The most distinctive feature of this site is a phenylalanine standing among charged and polar neighbours on a helix, an aromatic foothold on an otherwise mostly polar stretch. It belongs to a type III secretion system protein of the YscF family from Succinatimonas. YscF proteins are the subunits that assemble into the needle of the secretion apparatus.

The binder is an antibody Fv with a heavy chain (HC) and a light chain (LC). Residues are counted sequentially along each chain, not by an antibody numbering scheme. All structures here are models, and every claim about binding comes from structure prediction, not from an experiment at the bench.

Target sequence: MEISGSSFADMIKTGMDNMSEKAEQMKEKMANISSLDSTEDQQAALLEMQFEMGQYNAVMELTANLVKSLSESIKSISQKVS

Starting Fv, HC then LC: VH: QVQLQESGPGLVKPSETLSLTCTVSGGSISSGISAWGWIRQPPGKGLEWIGSISRSGKTNYNPSLKSRVTISVDTSKNQFSLKMNSMTAADTAVYYCAREDRKEEKDKKKAGYSYFAYWGQGTLVTVSS VL: QSALTQPPSVSGAPGQRVAISCTGSSANILNVVYVHWYQQLPRTAPKLLIYGNDKRPSGVPDRFSGSQSGTSASLVITGLQPEDEADYFCQSYLLLQFSDVFGTGTKVTVL

Co-folded model of the target and the binder:
Amino acid sequence: MEISGSSFADMIKTGMDNMSEKAEQMKEKMANISSLDSTEDQQAALLEMQFEMGQYNAVMELTANLVKSLSESIKSISQKVS
Amino acid sequence: QVQLQESGPGLVKPSETLSLTCTVSGGSISSGISAWGWIRQPPGKGLEWIGSISRSGKTNYNPSLKSRVTISVDTSKNQFSLKMNSMTAADTAVYYCAREDRKEEKDKKKAGYSYFAYWGQGTLVTVSS
Amino acid sequence: QSALTQPPSVSGAPGQRVAISCTGSSANILNVVYVHWYQQLPRTAPKLLIYGNDKRPSGVPDRFSGSQSGTSASLVITGLQPEDEADYFCQSYLLLQFSDVFGTGTKVTVL
């Protein structure tokens, strides 16, 4: 199935919605780290967050690339109309 | 060596809620950065990831199931659990719990990855009147 | 249906080479970066066979190998043995959805 301009927009929305949800989870986790019972628990929470941040960054990069693709589609349509 | 064992009812009536528990032994849910997942397999069919939970309680769910699935963790009992609402015949499957191991890439520009290193034996759940 | 497609079946005689493809859907851009493989013997739970595209856990014979290129990955079994008759599943990650996904599965038959 070919990817169209509206397909890019749907994917961008999916990425943005999911990143927003994950950012809220990260914010809550950061706020609670200092209340964990031990240094070992705090270190584990930080390592989890580092892994999760890596995934978040990858989604951000992919979403940015989808925005670029949509922009290119819009340019192509604009050239045909003009 | 880490071992996982599913427990719960083998028979569920339509529209009711499935509740399964995975007991982890030979290792601790509270150590490391592993996630803990549920996967199902309808008889004679393929594998479907249901969702995963971290030791801190963060969840990721299969979008097609998210509205009726809740995964939870109890680190004091070394267990994690699955609840799935509104069961239908299409939900009849073998349900597996698994440990999802995580690997970081040393290059911080690359995301890490994860895979299911250890699996339980599975438990058949039949949805029938 | 699944974002990762595998052939339903492949077959080979003992000693031969078989390959199983795992292909990402065109609707999921960049969805096959790291691929993992599982072997499921009849009536058993899946077992990790390959992780991170090409890494074998301890205890997995070196006749199993994996590779990844573009939107596709491959599991290769050389020196096919009767005990290799099983179902094989790939697994990857749908980045936009923060979701694990399994391939459709391939039955390997040893003739």

The phenylalanine is target Phe51. In the starting model, HC Arg102 and HC Glu104 from CDR-H3 packed on it, and Arg102 also formed a salt bridge with target Glu52. CDR-H2 covered the charged and polar stretch around target Lys22, Lys29 and Glu48. The light chain lay over a greasier patch that included target Met11, Ala58, Val59 and Leu62. The template is the best design at any given point, and each round was compared with it.

## Round 1: HC I33L with LC L94E

HC I33L in CDR-H1 and LC L94E in CDR-L3 were made together. Predicted binding was improved, and both mutations were carried into the template. HC Ile33 had packed on target Leu47 and Glu48, whereas Leu33 packed on Ala44 and Leu47. LC residue 94 had no steady target contact before or after. Elsewhere, HC Ser56 gained a backbone hydrogen bond to target Glu48 and LC Phe98 reached Met19, while HC Arg102 lost its salt bridge with Glu52. Leucine probably suited the apolar side of this spot, but the pair was never split, so the gain cannot be assigned to either mutation.

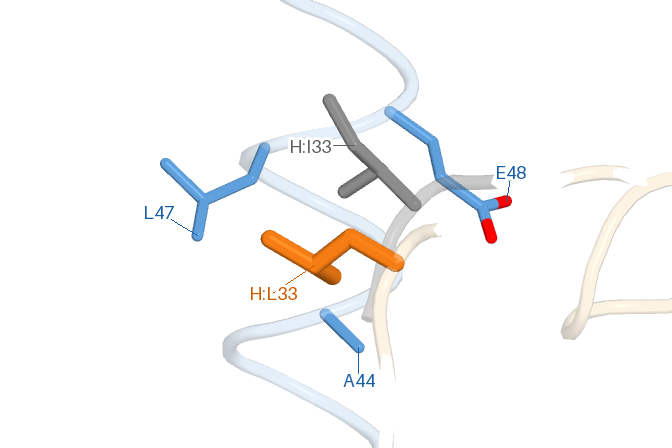
HC I33L with target Ala44, Leu47 and Glu48; the old side chain is gray, the new one orange and the target's residues blue. Dashes in these pictures mark polar contacts in a single prediction; the discussion ignores those that don't recur across predictions.

## Round 2: HC S56N with LC F98Y

HC S56N in CDR-H2 was paired with LC F98Y in CDR-L3. The double mutant ranked far lower by the model, and the template was kept. HC Ser56 had hydrogen bonded to target Lys29 and Glu48, with a further backbone hydrogen bond to Glu48; Asn56 only came near those two residues. LC Phe98 had packed on Asn18, Met19, Lys22, Gln55, Tyr56 and Val59, and Tyr98 kept only Asn18, Lys22 and Val59. HC Arg55 also lost a backbone hydrogen bond to Glu48. New contacts from HC Lys58 to Lys29 and from HC Arg102 to Glu48 evidently did not compensate. The larger side chain at 56 and the added hydroxyl at 98 may each have fitted poorly, but their shares are unknown.

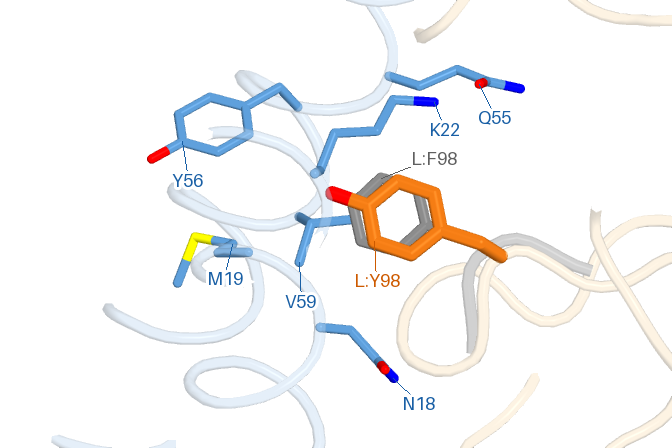
LC F98Y with target Asn18, Met19, Lys22, Gln55, Tyr56 and Val59.

## Round 3: LC Y93F with LC Q97E

Both mutations, LC Y93F and LC Q97E, fell in CDR-L3. Predicted affinity was essentially unchanged, so the template stayed as it was. Tyr93 had packed on target Gln55 and hydrogen bonded to it; Phe93 kept the packing without the hydrogen bond. Residue 97 sat loosely near target Thr14 and Asn18 as either glutamine or glutamate. The tyrosine hydroxyl therefore seems to have contributed little, perhaps because the ring supplied most of the contact.

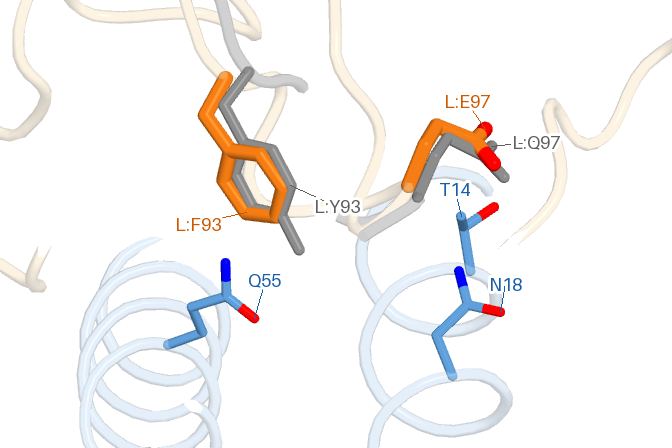
LC Y93F and LC Q97E with target Thr14, Asn18 and Gln55.

## Round 4: HC L33K with HC K58I

HC L33K in CDR-H1 came with HC K58I in CDR-H2. The model predicted a gain, and both mutations entered the template. HC Lys58 had formed a salt bridge with target Glu52 and a hydrogen bond to Gln25, but it also sat close to the like charge of Lys22. Ile58 gave up those polar contacts and packed on Lys22, Gln25, Met26, Lys29, Met49 and Glu52. At position 33, lysine still packed on Leu47 but no longer on Ala44. HC Arg55 exchanged its salt bridge with Asp41 and its backbone hydrogen bond to Glu48 for packing on Ala45 and Glu48. Relief of the charge clash together with broader apolar packing at 58 is a plausible reason for the gain, though the contribution of Lys33 was not isolated.

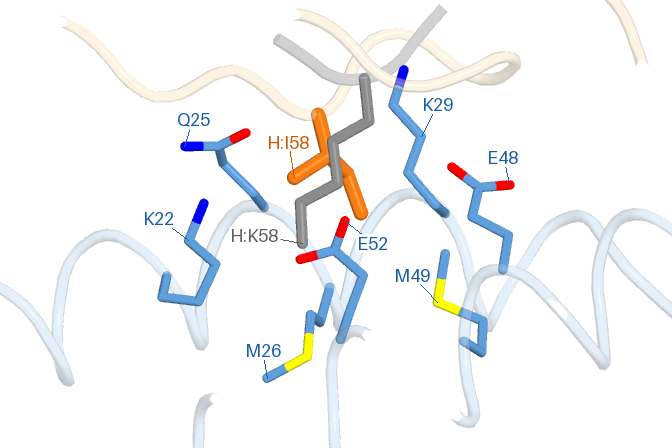
HC K58I with target Lys22, Gln25, Met26, Lys29, Glu48, Met49 and Glu52.

## Round 5: HC S56H with LC N28L

HC S56H changed CDR-H2 and LC N28L changed CDR-L1. Predicted binding was reduced, and the template was not altered. HC Ser56 had made backbone hydrogen bonds to target Lys29 and Glu48, besides a side-chain hydrogen bond to Glu48. His56 kept a hydrogen bond to Glu48 and spread over Leu36, Ala44 and Ala45, but the backbone bonds were gone. HC Lys33 lost Leu47, and HC Arg55 lost its packing on Ala45 and Glu48. On the light chain, Leu28 newly packed on Leu66. The bulk of histidine probably disturbed its neighbours, at a cost greater than its own new contacts repaid.

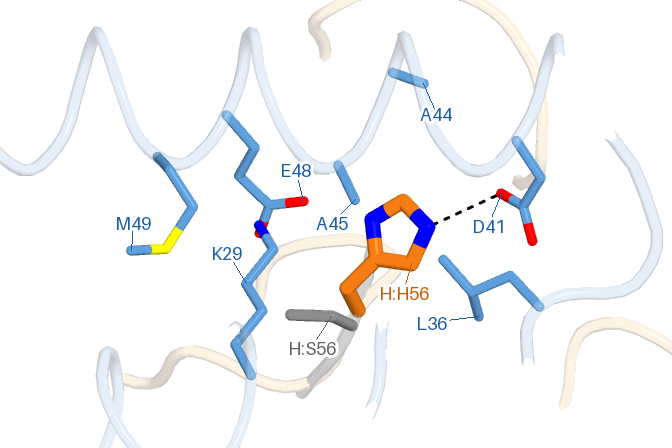
HC S56H with target Lys29, Leu36, Asp41, Ala44, Ala45, Glu48 and Met49.

## Round 6: LC L30I with LC Q97E

LC L30I in CDR-L1 was combined with LC Q97E in CDR-L3. The pair ranked level with the template by the model, and neither mutation was kept. Residue 30 had no steady target contact as leucine or isoleucine. Residue 97 hydrogen bonded to target Asn18 in both forms, and LC Leu96 picked up packing on Thr14 and Gly15. Asparagine is uncharged and can hydrogen bond with either glutamine or glutamate, which fits the flat result.

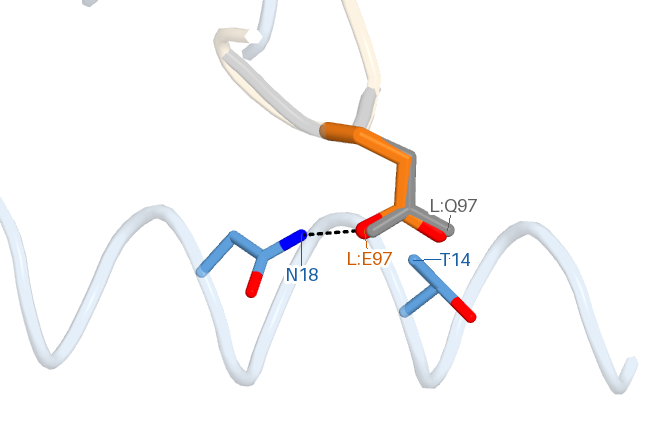
LC Q97E with target Thr14 and Asn18.

## Round 7: HC K103R with LC Q97E

HC K103R in CDR-H3 joined LC Q97E in CDR-L3. The model saw no real difference in predicted affinity, and the template carried on unchanged. HC residue 103 hovered near target Phe51 as lysine and as arginine, with the positive charge conserved. LC residue 97 again held its hydrogen bond to Asn18 after the switch to glutamate. With so little altered at either position, a neutral result is unsurprising.

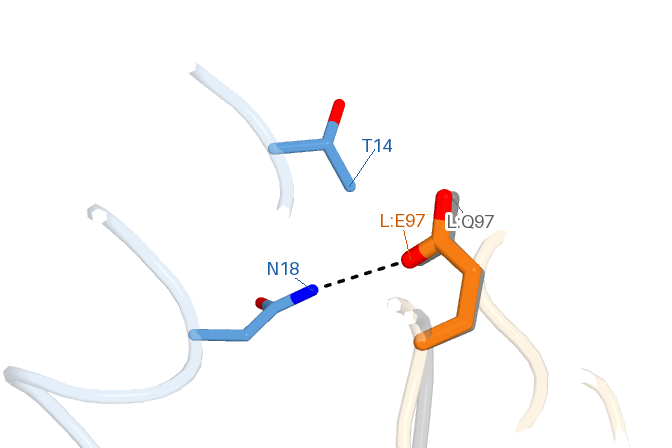
LC Q97E with target Thr14 and Asn18, from the round that also carried HC K103R.

## Round 8: HC R55K with LC F98M

HC R55K in CDR-H2 was made alongside LC F98M in CDR-L3. The result was less likely to bind, by the model, and the template stood. HC Arg55 had packed on target Ala44, Ala45 and Glu48 and formed a salt bridge with Glu48. Lys55 paired with Asp41 instead and made a backbone hydrogen bond to Glu48, without the packing. LC Met98 kept Asn18, Lys22, Gln55 and Val59 but lost Met19 and Tyr56. HC Ile58 also lost contact with Lys22 and Gln25, and HC Ser56 with Lys29. Lysine and methionine were probably poorer at covering the surface than arginine and phenylalanine, though the two effects remain mixed.

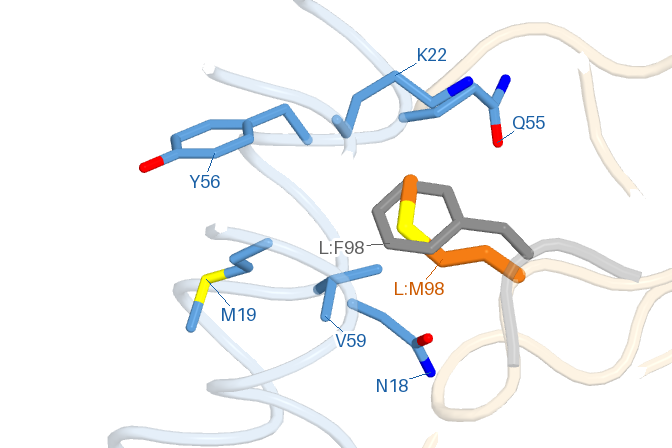
LC F98M with target Asn18, Met19, Lys22, Gln55, Tyr56 and Val59.

## Round 9: HC A35S with LC Q97L

HC A35S in CDR-H1 accompanied LC Q97L in CDR-L3. Predicted binding held steady, and the template was retained. HC residue 35 did not touch the target steadily in either form. LC Gln97 had hydrogen bonded to target Asn18; Leu97, which cannot do so through its side chain, merely sat near Thr14 and Asn18. That hydrogen bond therefore appears to have been worth little in the prediction.

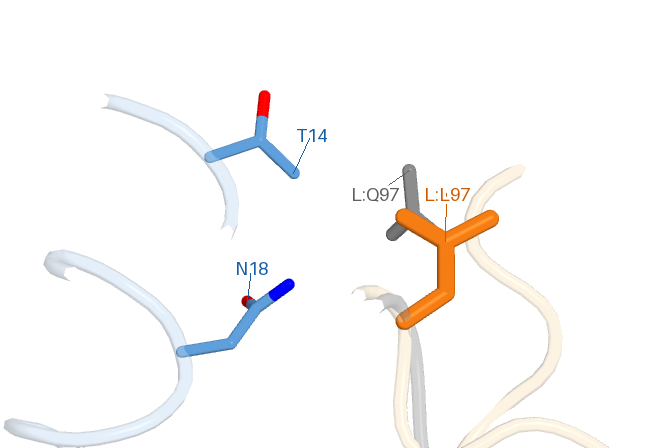
LC Q97L with target Thr14 and Asn18.

## Round 10: HC G32R with LC L96Y

HC G32R in CDR-H1 was tried with LC L96Y in CDR-L3. A predicted loss followed, and the template did not change. HC Gly32 had only grazed the target, while Arg32 packed on Ala44 and Leu47. LC Leu96 had packed on Met11, Leu62 and Leu66. Tyr96 reached Met11, Ile12, Gly15, Val59 and Leu62, added hydrogen bonds to Thr63 and kept the backbone hydrogen bond to Asn18. Meanwhile, HC Arg55 lost its packing on Ala45 and Glu48 and its salt bridge with Glu48. A second arginine close by may have displaced Arg55, but the tyrosine could also have contributed to the loss.

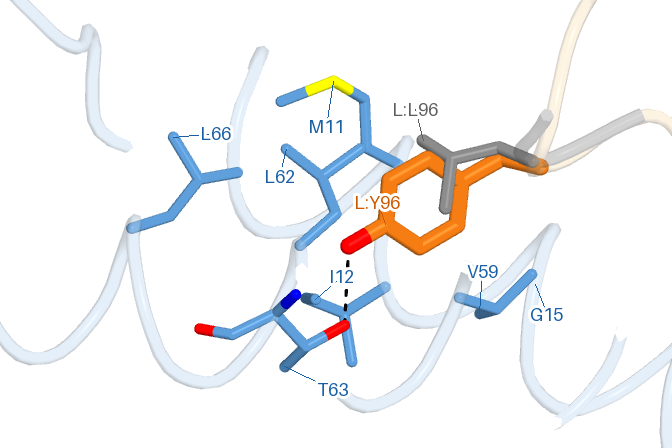
LC L96Y with target Met11, Ile12, Gly15, Val59, Leu62, Thr63 and Leu66.

## Round 11: HC R102H with LC L30Y

HC R102H in CDR-H3 was coupled with LC L30Y in CDR-L1. Predicted affinity fell, leaving the template in place. HC Arg102 had packed on target Phe51 and formed a salt bridge with Glu52. His102 still packed on Phe51 but hydrogen bonded to Glu48 instead. HC Ser54 and HC Arg55 lost their polar contacts with Glu48, and HC Ser56 lost its backbone hydrogen bond to Lys29. LC Tyr30 came no closer than the edge of Leu62. The shorter histidine probably could not replace arginine's charge pairing with Glu52.

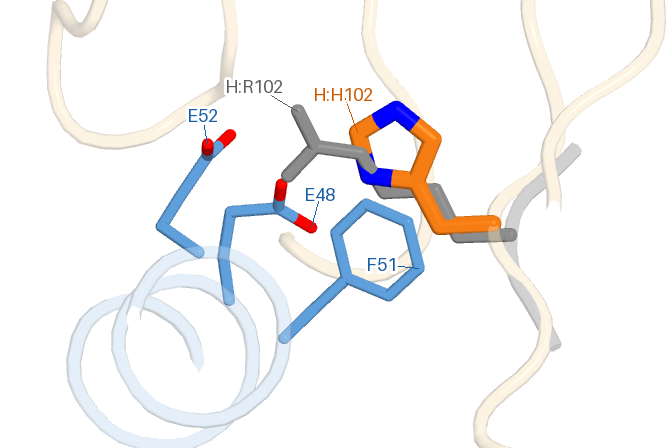
HC R102H with target Glu48, Phe51 and Glu52.

## Round 12: HC Y113Q with LC L95M

HC Y113Q in CDR-H3 was set beside LC L95M in CDR-L3. The model placed the double mutant on a par with the template, which was kept. HC residue 113 was only marginally near target Phe51 in both forms. LC Leu95 had packed on Ala58, Val59 and Leu62, and Met95 held Ala58 and Leu62. HC Ile58 lost its packing on Lys22. Methionine is also apolar and of similar size, which may be why the swap was tolerated.

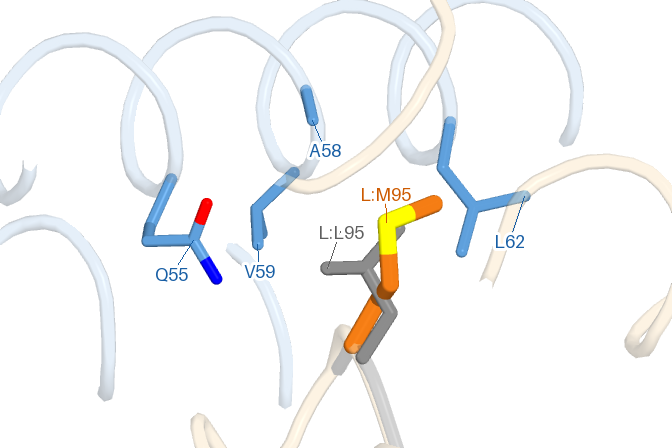
LC L95M with target Gln55, Ala58, Val59 and Leu62.

## Round 13: LC N28V with LC L96Y

LC N28V in CDR-L1 was introduced with LC L96Y in CDR-L3. The model ranked the result lower, and the template survived. Residue 28 made no steady target contact as asparagine or valine. Tyr96 kept all of Leu96's partners, Met11, Leu62 and Leu66, along with the backbone hydrogen bond to Asn18. It also added packing on Gly15 and Val59 and hydrogen bonds to Thr63. The contacts alone do not explain the loss; the larger, more polar side chain may carry a cost they do not show.

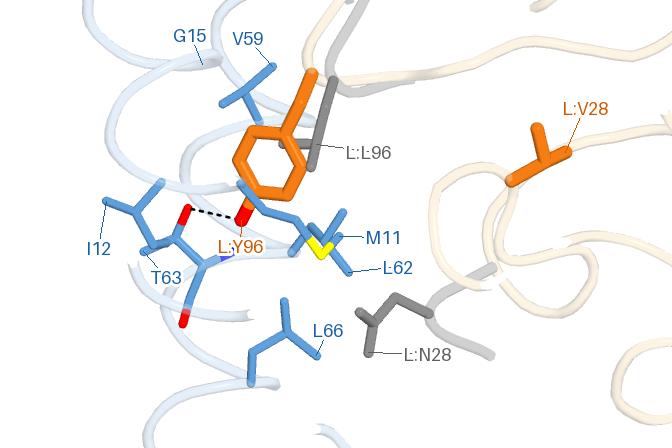
LC L96Y and LC N28V with target Met11, Ile12, Gly15, Val59, Leu62, Thr63 and Leu66.

## Round 14: HC A111S with LC L30V

HC A111S in CDR-H3 was matched with LC L30V in CDR-L1. Predicted binding was unchanged, as was the template. HC residue 111 lay at the margin of target Gln55 and Ala58, with Ser111 also coming near Gly54. LC residue 30 had no steady contact either way, although neighbouring LC Ile29 gained packing on Met11. Both mutations were small and peripheral, consistent with the neutral outcome.

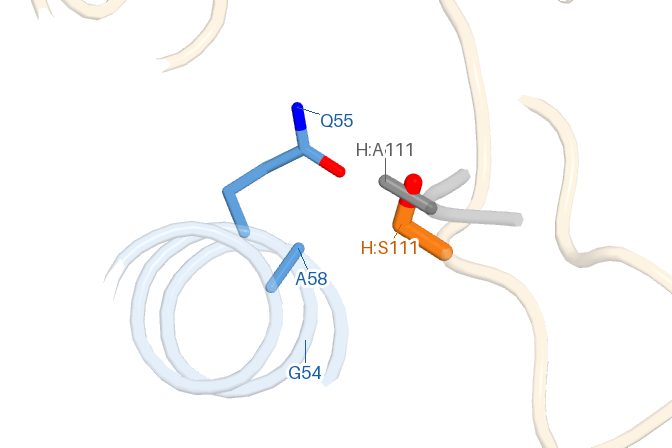
HC A111S with target Gly54, Gln55 and Ala58.

## Round 15: HC T59G with LC Y93F

HC T59G in CDR-H2 was made with LC Y93F in CDR-L3. No meaningful shift in predicted affinity resulted, and the template remained. HC residue 59 used its backbone to hydrogen bond to target Lys22 and Gln25, and those bonds persisted in Gly59. LC Phe93 packed on Gln55, which Tyr93 had scarcely met in this template. LC Gln97 lost its hydrogen bond to Asn18. The threonine side chain seems to have been dispensable because the backbone made the contacts.

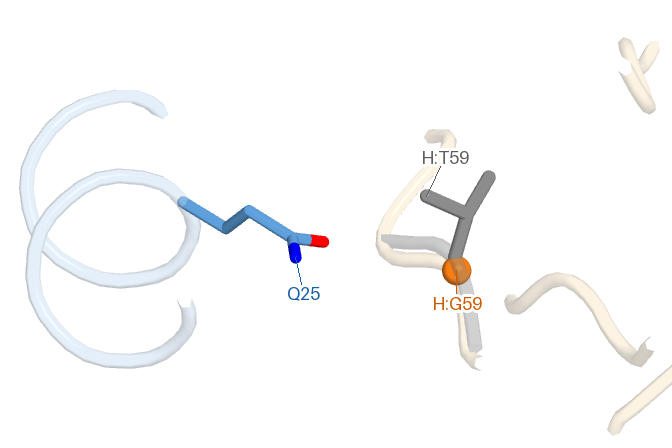
HC T59G with target Gln25.

## Round 16: HC K103R with HC E104R

HC K103R and HC E104R changed neighbouring residues in CDR-H3. The model rated the variant about equal to the template, which was left alone. Arg103, like Lys103, stayed loosely near target Phe51. Glu104 had used its side chain to hydrogen bond to the backbone of Phe51 and had packed on the ring; Arg104 moved to Gln50, packing on it and hydrogen bonding to it. Arginine's new polar partner may have made up for what glutamate gave up.

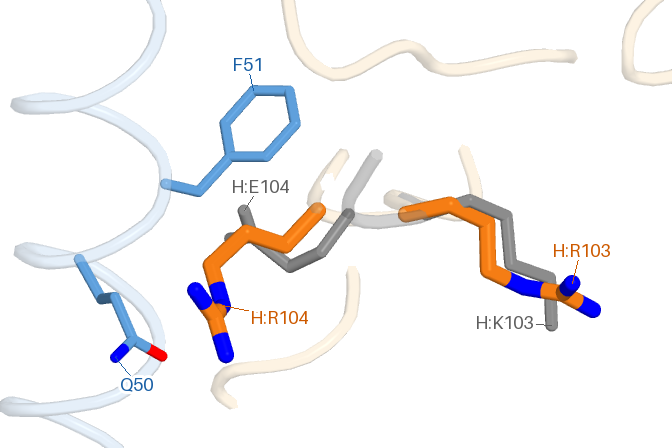
HC E104R and HC K103R with target Gln50 and Phe51.

## Round 17: HC G57R with HC R102G

HC G57R in CDR-H2 was joined to HC R102G in CDR-H3. This brought a large predicted loss, and the template was again retained. Arg102's packing on target Phe51 and salt bridge with Glu52 disappeared, since Gly102 made no steady contact. Arg57 lay near Lys29, a like charge, without settling on it. HC Lys33 lost Leu47, HC Arg55 lost Ala45 and HC Ser56 lost its packing on Lys29. A new salt bridge from HC Arg55 to Asp41 did not rescue the prediction. Loss of the whole Arg102 side chain is a likely contributor, but Arg57 cannot be excluded.

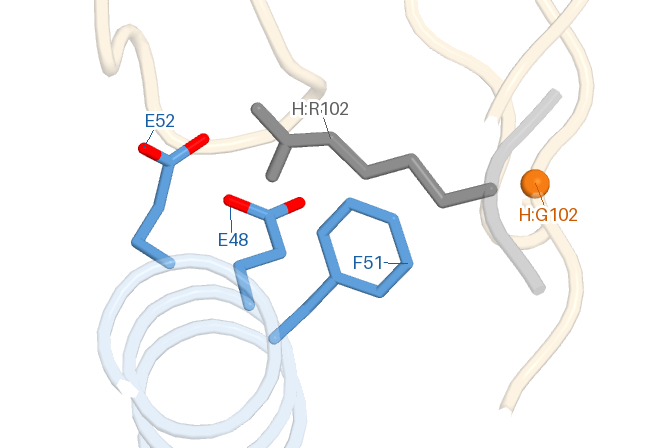
HC R102G with target Glu48, Phe51 and Glu52.

## The final design

The best design was the template set in round 4. It differed from the start by HC I33K, HC K58I and LC L94E, and it ranked far higher than the start by the model, with a confidently predicted interface.

Final Fv, HC then LC: VH: QVQLQESGPGLVKPSETLSLTCTVSGGSISSGKSAWGWIRQPPGKGLEWIGSISRSGITNYNPSLKSRVTISVDTSKNQFSLKMNSMTAADTAVYYCAREDRKEEKDKKKAGYSYFAYWGQGTLVTVSS VL: QSALTQPPSVSGAPGQRVAISCTGSSANILNVVYVHWYQQLPRTAPKLLIYGNDKRPSGVPDRFSGSQSGTSASLVITGLQPEDEADYFCQSYELLQFSDVFGTGTKVTVL

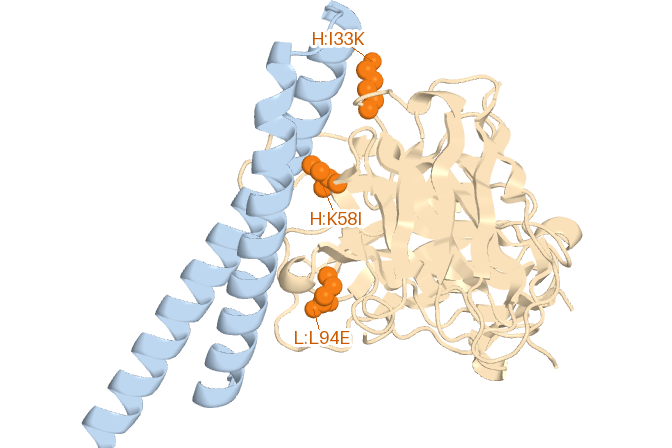
The whole final complex, with the target pale blue, the binder pale orange and the side chains that differ from the start as orange spheres.

## What this target wants from a binder

The predictions favored a heavy chain that mixed apolar cover with well-placed charge. At HC 58, isoleucine over target Lys22, Met26 and Met49 accompanied a gain, while the original lysine had faced Lys22's like charge. HC 33 accepted leucine and then lysine in improving rounds, always with a partner mutation, so its own preference is unsettled. HC 56 favored a small serine, since asparagine and histidine both appeared in losing pairs. HC 55 and HC 102 favored arginine, which could pack and also pair with target Glu48 or Glu52. Lysine at 55, and histidine or glycine at 102, came with predicted losses, though never alone.

On the light chain, position 98 favored phenylalanine over tyrosine or methionine, and position 96 favored leucine. Tyrosine at 96 was in two losing pairs despite making more contacts, a warning against judging a mutation by its contacts alone. Position 95 needed an apolar side chain, and leucine or methionine served. LC 93 and 97, and HC 59, 103 and 104, tolerated the changes tried and look like places to adjust other properties.

What the predictions advise against is bulk at HC 56, loss of arginine at HC 55 or 102, and extra polarity at LC 96 or 98. Extra arginines at HC 32 or 57 also deserve caution, although their effects were never separated from those of their partners.